The nanobody in this run covered a surface made of a strand near the start of the target chain, the short loop leading into it, and neighbouring stretches of helix. The target was the cytotoxic translational repressor of a toxin-antitoxin stability system from Taylorella asinigenitalis. Every structure and outcome here was computed, with designs judged on their predicted interfaces and never in an assay.

Target sequence: MYTIYETDIFISKVDKLLSTEERLKLCSYLSLNPYIGDVIPASGGCRKFRWEINNTGKRAGLRVIYKINLMHGEIYLLYIYRKSEISNLKSKFIEGLVRRNNESQ

Starting nanobody sequence: QVQLQESGGGLVQAGGSLRLSCAASGTTVSTNASGWYRQAPGKEREFVATINSGGSTYYADSVKGRFTISRDNAKNTVYLQMNSLKPEDTAVYYCAVLDFSRGARFYWGQGTQVTVSS

This is the structural model for those sequences.
Amino acid sequence: MYTIYETDIFISKVDKLLSTEERLKLCSYLSLNPYIGDVIPASGGCRKFRWEINNTGKRAGLRVIYKINLMHGEIYLLYIYRKSEISNLKSKFIEGLVRRNNESQ
Amino acid sequence: QVQLQESGGGLVQAGGSLRLSCAASGTTVSTNASGWYRQAPGKEREFVATINSGGSTYYADSVKGRFTISRDNAKNTVYLQMNSLKPEDTAVYYCAVLDFSRGARFYWGQGTQVTVSS
């Protein structure tokens, strides 16, 4: 089982996307399934997976970017976005998320 | 340091009741989200109930009408009242907290065994 940490950037995005209950469901799922996401090439080990919610009668197709610290049993939630808003994230952007998280640790 | 300590588990006959407690330290249950999850042998851990910071509650369909999540803010404790217990409720029950202080963090408790005999 893994401890989940939300980064400041993740929090700023997730507050607009998920209720507290939905956030708790996301965190509990990922804590129990740390390897569910696909590895993002050239990202320093970041992973991406789909998360779907039924928000106000419409399904929201979300994407979650995260990284696992296996040595400490930790997962860092780095970014969350709607698939409809962003088709692909650039490797340089994802590297920036990791760098910012490492510096704030 | 966040610590979650469950208690109140045990052996009970079908139709009986138990009340689980989750005493929290290093986090404040009144300002965060809390929940109960359970894991039966050979099965994945599943959602049971949550209570958010505003006091709204949510339940898995399998426990609605039988289980009640609540909290005592003065004791910093979350409860799960389990009534009309069935053998299929047998599991280890885990408390969980999503703590929103210092960049939200999610924690699990140690678990407490509930065994419902027929």
């Amino acid at each position: 089982m893994y401890t989940i940490y939300e980064t400041d950037i993740f929090i700023s995005k997730v507050d607009k996307l998920l209720s507290t209950e939905e956030r708790l469901k996301l965190c509990s799922y990922l804590s129990l399934n740390p390897y569910i996401g696909d590895v993002i090439p050239a990202s320093g080990g970041c992973r991406k997976f789909r998360w779907e919610i039924n928000n106000t009668g419409k399904r929201a197709g979300l994407r979650v970017i995260y990284k696992i610290n296996l040595m400490h049993g930790e997962i860092y939630l780095l970014y969350i976005y709607r698939k409809s808003e962003i088709s692909n994230l650039k490797s340089k952007f994802i590297e920036g998320l990791v760098r910012r998280n490492n510096e704030s640790q | 340091q966040v610590q979650l300590q469950e208690s109140g588990g045990g052996l009970v006959q079908a139709g009986g009741s138990l009340r689980l407690s989750c005493a929290a330290s290093g986090t404040t249950v009144s300002t965060n989200a809390s929940g109960w999850y359970r894991q039966a042998p050979g099965k994945e851990r599943e959602f049971v109930a949550t209570i958010n910071s505003g006091g709204s509650t949510y339940y898995a369909d399998s426990v609605k009408g039988r289980f009640t999540i609540s909290r005592d803010n003065a004791k910093n404790t979350v409860y799960l009242q389990m009534n009309s217990l069935k053998p299929e409720d047998t599991a280890v029950y885990y408390c969980a907290v999503l703590d929103f202080s210092r960049g939200a963090r999610f924690y699990w408790g140690q678990g407490t065994q509930v065994t419902v005999s027929s």

Residues are numbered sequentially along each chain, without an antibody numbering scheme. On the target, Met1 and Tyr2 formed the loop, Thr3 to Glu6 the strand, and Ile11 and the contacted residues from Thr20 to Leu32 lay in helices. Each round altered the parent, meaning the best design up to that point.

## Round 1: position 58

The first change took the binder's tyrosine 58 to asparagine. In the starting design, this CDR2 tyrosine rested against the target's Glu21.

The variant ranked about level with the parent and was not kept. Asn58 still lay against Glu21 and added a hydrogen bond to it, so a small polar contact may have been an even trade for the ring.

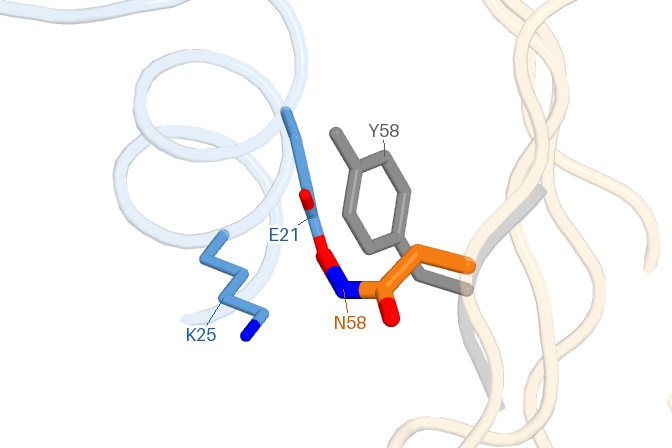
Tyrosine 58 to asparagine beside Glu21 and Lys25, with the old side chain in gray, the new one in orange and the target's residues in blue. Here and below, any dashes link polar atoms that lie close in one sampled model; a bond that most other predictions lack is treated as absent in the text.

## Round 2: positions 104 and 107

Two CDR3 changes came together, alanine 104 to histidine and tyrosine 107 to isoleucine. Ala104 had touched the target's Glu6 and shared a backbone hydrogen bond with it, while Tyr107 had leaned on Thr3.

The pair ranked better and became the parent. His104 kept the backbone bond, made a further hydrogen bond to Glu6 and reached the target's Ile11, whereas Ile107 only grazed Thr3. A histidine ring offers both polar atoms and a flat packing surface, which plausibly suited a spot between an acid and a hydrophobic residue. Neither change was tested alone, so the gain belonged to the pair.

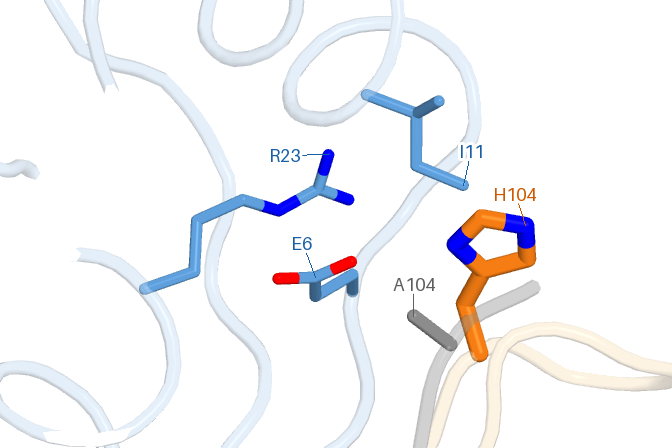
Alanine 104 to histidine, with the target's Glu6, Ile11 and Arg23.

## Round 3: positions 52 and 106

This round changed asparagine 52 to tyrosine in CDR2 and phenylalanine 106 to leucine in CDR3. Asn52 had sat against the target's Thr20. Phe106 had formed a backbone hydrogen bond with Ile4 and nestled among Ile4, Leu24, Cys27, Ser28 and Ser31.

The result was a large predicted loss, and the variant could not be placed reliably on the target. Leucine may have underfilled the space between strand and helix, or tyrosine may have crowded Thr20. The two possibilities could not be separated.

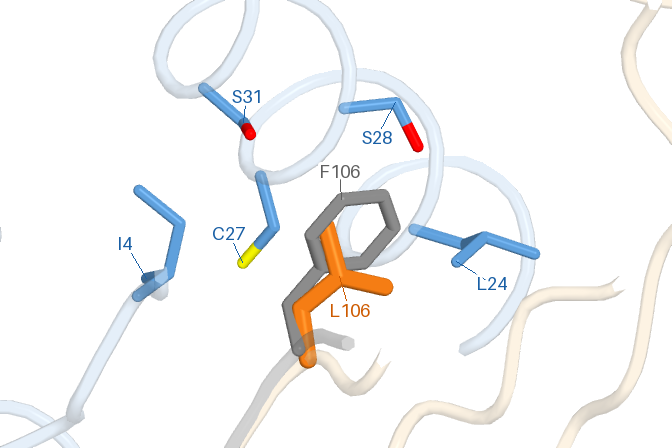
Phenylalanine 106 to leucine, among the target's Ile4, Leu24, Cys27, Ser28 and Ser31.

## Round 4: positions 33 and 103

The changes were alanine 33 to proline in CDR1 and glycine 103 to tyrosine in CDR3. Ala33 had contacted the target's Leu24, and Gly103 had just brushed Tyr5 and Glu6.

This variant ranked worse and was set aside. Tyr103 settled against the target's Tyr5, but Pro33 made only faint contact with Thr20 and Leu24. Adding a proline and removing a glycine both restrict the backbone, so either might have disturbed its loop by more than the new aromatic contact repaid.

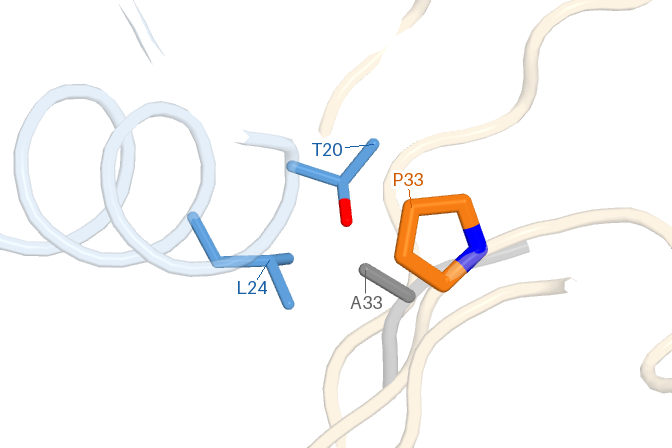
Alanine 33 to proline, near the target's Thr20 and Leu24.

## Round 5: position 53

In CDR2, the binder's serine 53 was changed to glutamate. The serine had made no consistent contact with the target.

Predicted affinity increased, and Glu53 was carried forward in the new parent. It formed a hydrogen bond with the target's Thr20. The longer side chain probably bridged a gap that serine could not, and its carboxylate is a good acceptor for a threonine hydroxyl.

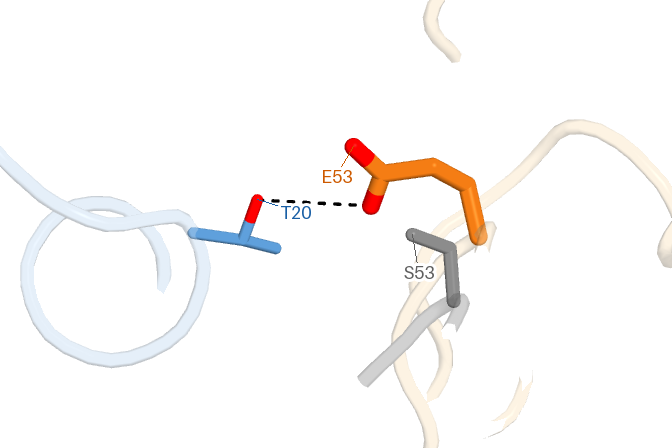
Serine 53 to glutamate, with the target's Thr20.

## Round 6: positions 105 and 106

Adjacent CDR3 residues were changed, arginine 105 to alanine and phenylalanine 106 to asparagine. Arg105 had lain along the target's Tyr5, and Phe106 had occupied its site between Ile4 and the helix bearing Leu24.

The variant was expected to be a much weaker binder, and its model gave no trustworthy binding position. Both changes shortened side chains that touched the target's strand, and one put a polar amide in a largely nonpolar site. Either or both could have been responsible.

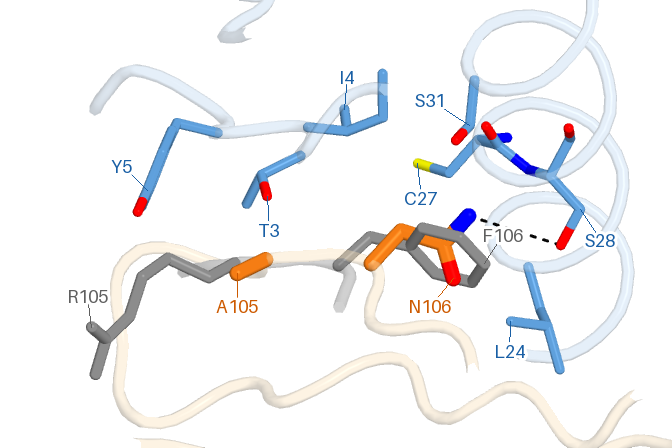
Phenylalanine 106 to asparagine and arginine 105 to alanine, with target residues including Ile4, Tyr5, Leu24 and Cys27.

## Round 7: positions 104 and 106

Here the binder's histidine 104 went to proline and phenylalanine 106 to glutamine. In this parent, His104 had hydrogen bonds to the target's Glu6 and Arg23 and also touched Ile11. The backbones of the two binder residues were bonded to Glu6 and Ile4, respectively.

Together the changes were predicted to destabilize the complex severely, leaving the binding arrangement uncertain. Proline has no backbone amide hydrogen and fits poorly into strand pairing, while glutamine lacks a broad hydrophobic face. CDR3 may therefore have lost its hold at two points, though the share of each was unknown.

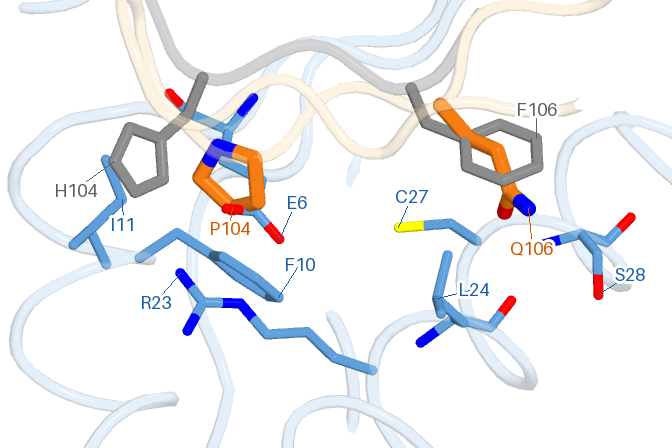
Phenylalanine 106 to glutamine and histidine 104 to proline, laid onto the parent's pose, with target residues including Glu6, Ile11, Arg23 and Leu24.

## Round 8: position 58

The change of tyrosine 58 to asparagine was repeated on the current parent, where the binder's tyrosine still touched the target's Glu21.

Again the ranking barely moved, and the parent stayed. This time Asn58 had no lasting contact with the target. Since the outcome was the same with or without a bond to Glu21, this position seemed to contribute little.

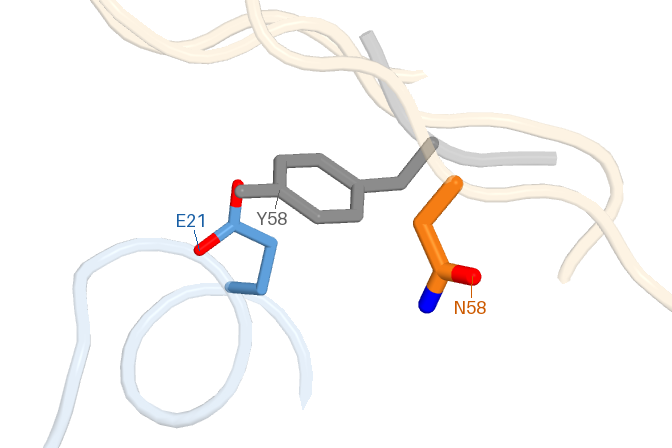
Tyrosine 58 to asparagine, with the target's Glu21.

## Round 9: positions 98 and 104

This CDR3 pair was leucine 98 to valine and histidine 104 to tryptophan. Leu98 had pressed against the target's Arg23 and Leu24, and His104 had sat among Glu6, Ile11 and Arg23.

The design ranked far worse, and no dependable complex emerged. Valine may have been too short to reach the helix, and tryptophan may have been too bulky for the histidine's place. Neither was tried separately, so both explanations remained tentative.

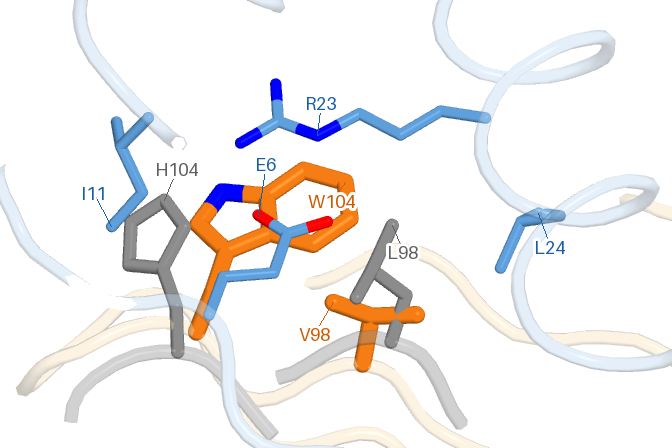
Histidine 104 to tryptophan and leucine 98 to valine, with the target's Glu6, Ile11, Arg23 and Leu24.

## Round 10: position 100

A single CDR3 change took phenylalanine 100 to serine. In the parent, its ring only skimmed the target's Thr20 and Arg23.

Predicted affinity decreased sharply. Ser100 made no stable contact with the target, but losing such a light touch hardly explained so large a drop. The ring may have supported the shape of CDR3 or sheltered neighbouring contacts from water.

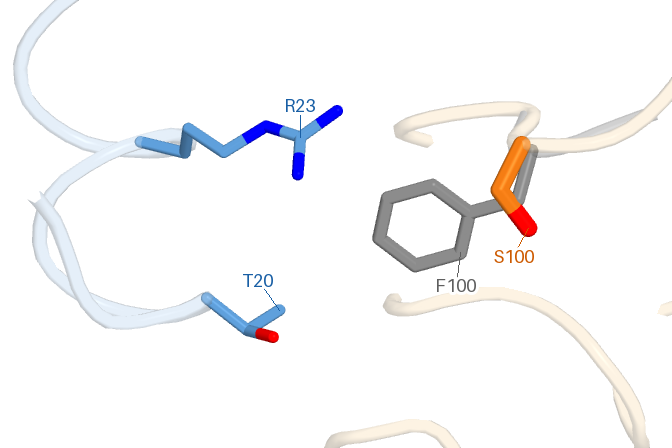
Phenylalanine 100 to serine, near the target's Thr20 and Arg23.

## Round 11: position 106

The binder's phenylalanine 106 was changed to serine, with nothing else altered. The phenylalanine had touched the target's Ile4, Leu24, Cys27, Ser28 and Ser31.

This change alone brought a large predicted loss, and the nanobody no longer had a well-defined place on the target. Serine could in principle still make the backbone bond to Ile4, so the missing ring was the likelier cause. That reading also fitted the variants carrying leucine, asparagine or glutamine here, although each of those had a second change.

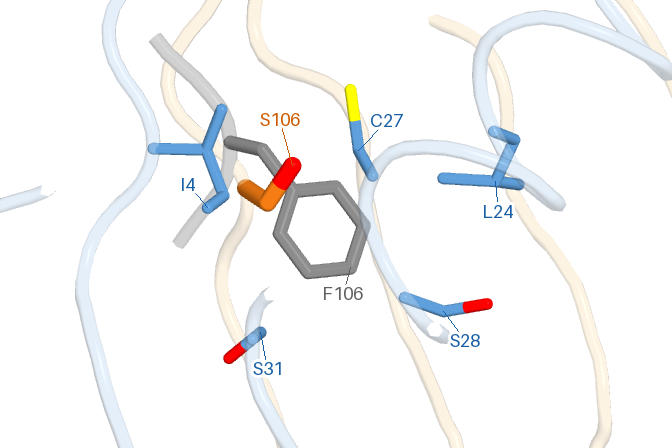
Phenylalanine 106 to serine, among the target's Ile4, Leu24, Cys27, Ser28 and Ser31.

## Round 12: position 52

In CDR2, asparagine 52 was changed to glycine. In this parent, the asparagine had lain against the target's Thr20 and made a hydrogen bond to Glu21.

The variant was expected to be a weaker binder and was dropped. Gly52 scarcely reached Thr20 and the bond to Glu21 was gone, although the binder's Ala33 now touched Thr20. A compact polar side chain seemed to suit this polar part of the helix, and the alanine contact apparently could not replace it.

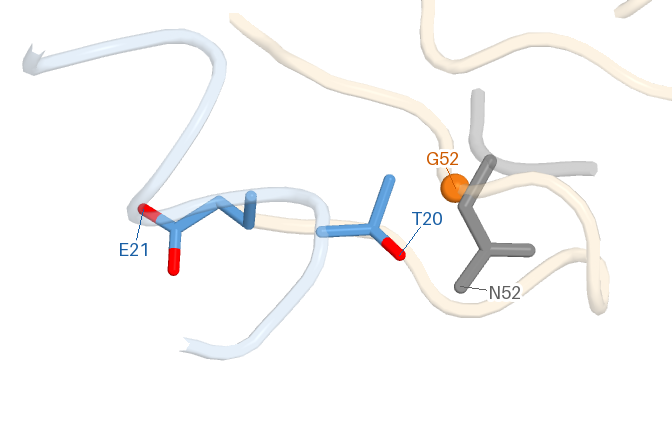
Asparagine 52 to glycine, with the target's Thr20 and Glu21.

## Round 13: position 104

The binder's histidine 104 was changed to glutamate. The histidine had been bonded to the target's Glu6 and Arg23 and in contact with Ile11.

The change was predicted to destabilize the complex greatly, and the model did not settle on a credible pose. A carboxylate beside Glu6 would probably be repelled, even with Arg23 nearby, and would be a poor partner for Ile11. Alanine had been tolerated here in the starting design, which suggested that the added charge mattered more than the loss of the ring.

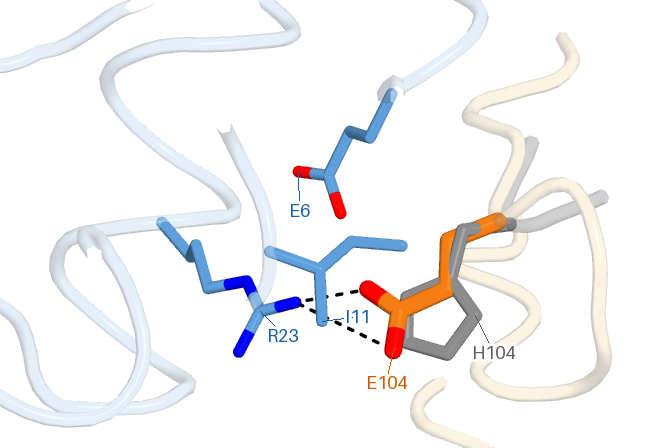
Histidine 104 to glutamate, with the target's Glu6, Ile11 and Arg23.

## Round 14: position 99

In CDR3, aspartate 99 was changed to glutamate, which kept the charge and lengthened the side chain by one carbon. Asp99 had no regular partner on the target.

The outcome was a predicted gain, and this variant became the parent. Glu99 had no such partner either, but the binder's Phe100 now rested firmly on the target's Arg23. His104 lost its side-chain contact with Glu6 and its hydrogen bond to Arg23, while keeping its backbone bond. The contacts did not clearly account for the gain, which may have come from a small adjustment of the loop.

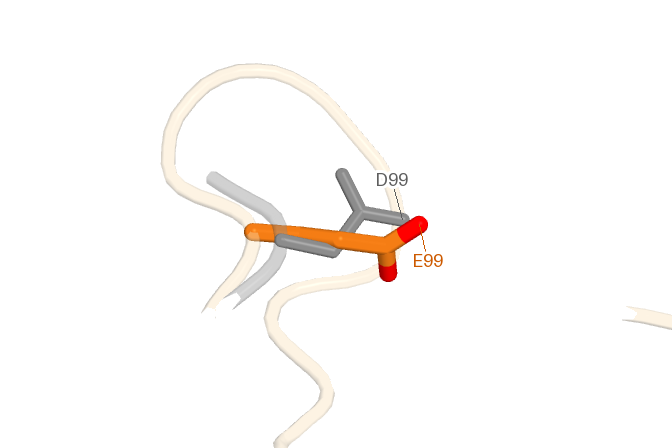
Aspartate 99 to glutamate, with no target residue close enough to be drawn.

## Round 15: position 105

The binder's arginine 105 was changed to valine. The arginine had lain against Tyr5 on the target's strand.

The valine variant ranked worse than the parent. Val105 still touched Tyr5, and the binder's His104 regained a hydrogen bond to Glu6. Arginine's long chain and flat, charged tip probably covered the aromatic ring better than a short side chain could, and the restored bond did not make up the difference.

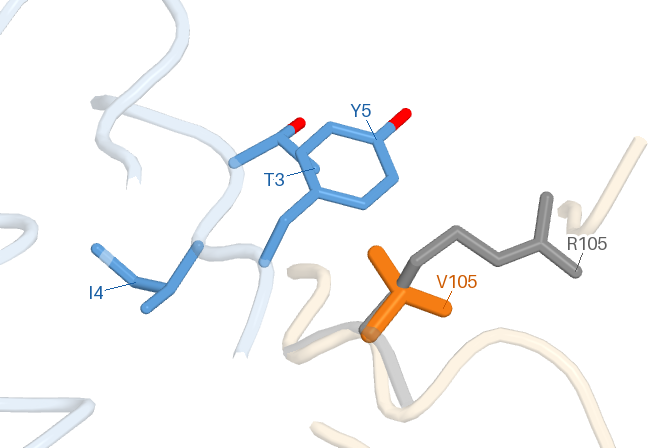
Arginine 105 to valine, with the target's Thr3, Ile4 and Tyr5.

## Round 16: position 105

The same CDR3 residue, still the parent's contact with the target's Tyr5, was next changed from arginine 105 to asparagine.

Predicted affinity fell steeply. Asn105 remained against Tyr5, but the binder's framework residue Trp108 lost its packing against the target's Ser31. Asparagine is short and also less suited to an extended backbone than valine, so it may have loosened the pairing between CDR3 and the target's strand.

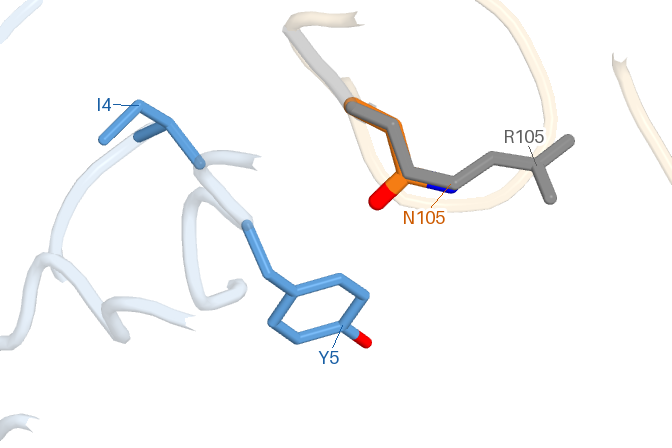
Arginine 105 to asparagine, with the target's Ile4 and Tyr5.

## Round 17: position 105

This round changed arginine 105 to threonine, again replacing the binder side chain that lay on the target's Tyr5.

It gave a predicted loss, milder than with asparagine, and the parent was retained. Thr105 touched Tyr5, and the binder's His104 recovered both a hydrogen bond and packing with Glu6. Threonine and valine both branch close to the backbone and favor strands, which may have limited the damage, but neither has arginine's reach or charge.

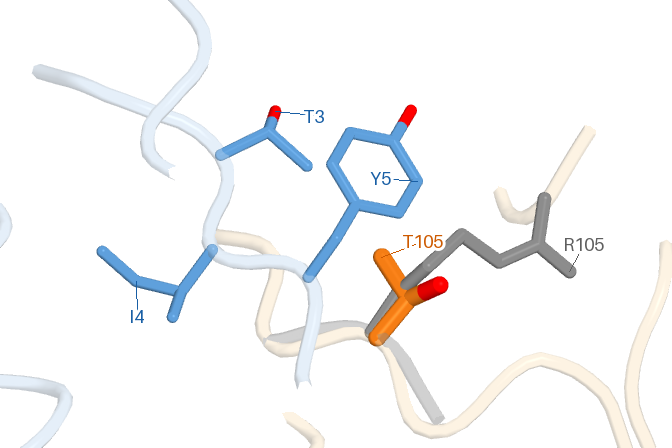
Arginine 105 to threonine, with the target's Thr3, Ile4 and Tyr5.

## The best design and what the target favored

The best design came from round 14. It ranked far better than the start and had a confidently predicted interface. It carried four changes: serine 53 to glutamate, aspartate 99 to glutamate, alanine 104 to histidine and tyrosine 107 to isoleucine.

Final nanobody sequence: QVQLQESGGGLVQAGGSLRLSCAASGTTVSTNASGWYRQAPGKEREFVATINEGGSTYYADSVKGRFTISRDNAKNTVYLQMNSLKPEDTAVYYCAVLEFSRGHRFIWGQGTQVTVSS

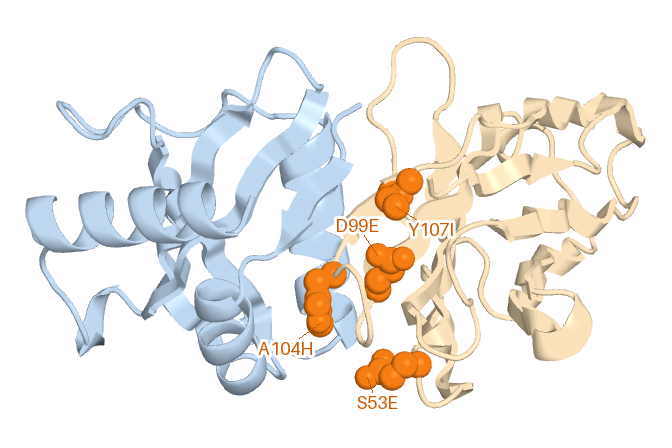
The whole final complex, with the target in pale blue, the binder in pale orange and the side chains that differ from the start as orange spheres.

The predictions favored a CDR3 that ran alongside the target's strand, with backbone bonds from binder positions 104 and 106 to Glu6 and Ile4. At 106 they favored phenylalanine, filling the space between the target's Ile4, Leu24 and Cys27. At 105, arginine on the target's Tyr5 outranked every shorter replacement. Position 104 accommodated histidine next to the target's Ile11, although its side-chain hydrogen bonds did not track the ranking. The binder's Phe100 mattered more than its contacts suggested, and glutamate was preferred to aspartate beside it at 99.

Along the target's helix, the predictions favored polar CDR2 side chains that reached Thr20, namely Asn52 and Glu53, while position 58 took tyrosine or asparagine about equally well. The binder's Ala33 and Leu98 rested on the target's Leu24, but were only changed in pairs. The framework residues Tyr37, Arg45, Tyr94 and Trp108 together covered the target's Met1, Ser28, Ser31 and Leu32, and were never varied.

The clearest things to avoid, by these predictions, were a small polar residue in place of either CDR3 phenylalanine, an acid at 104 facing the target's Glu6, a short side chain at 105 and glycine at 52.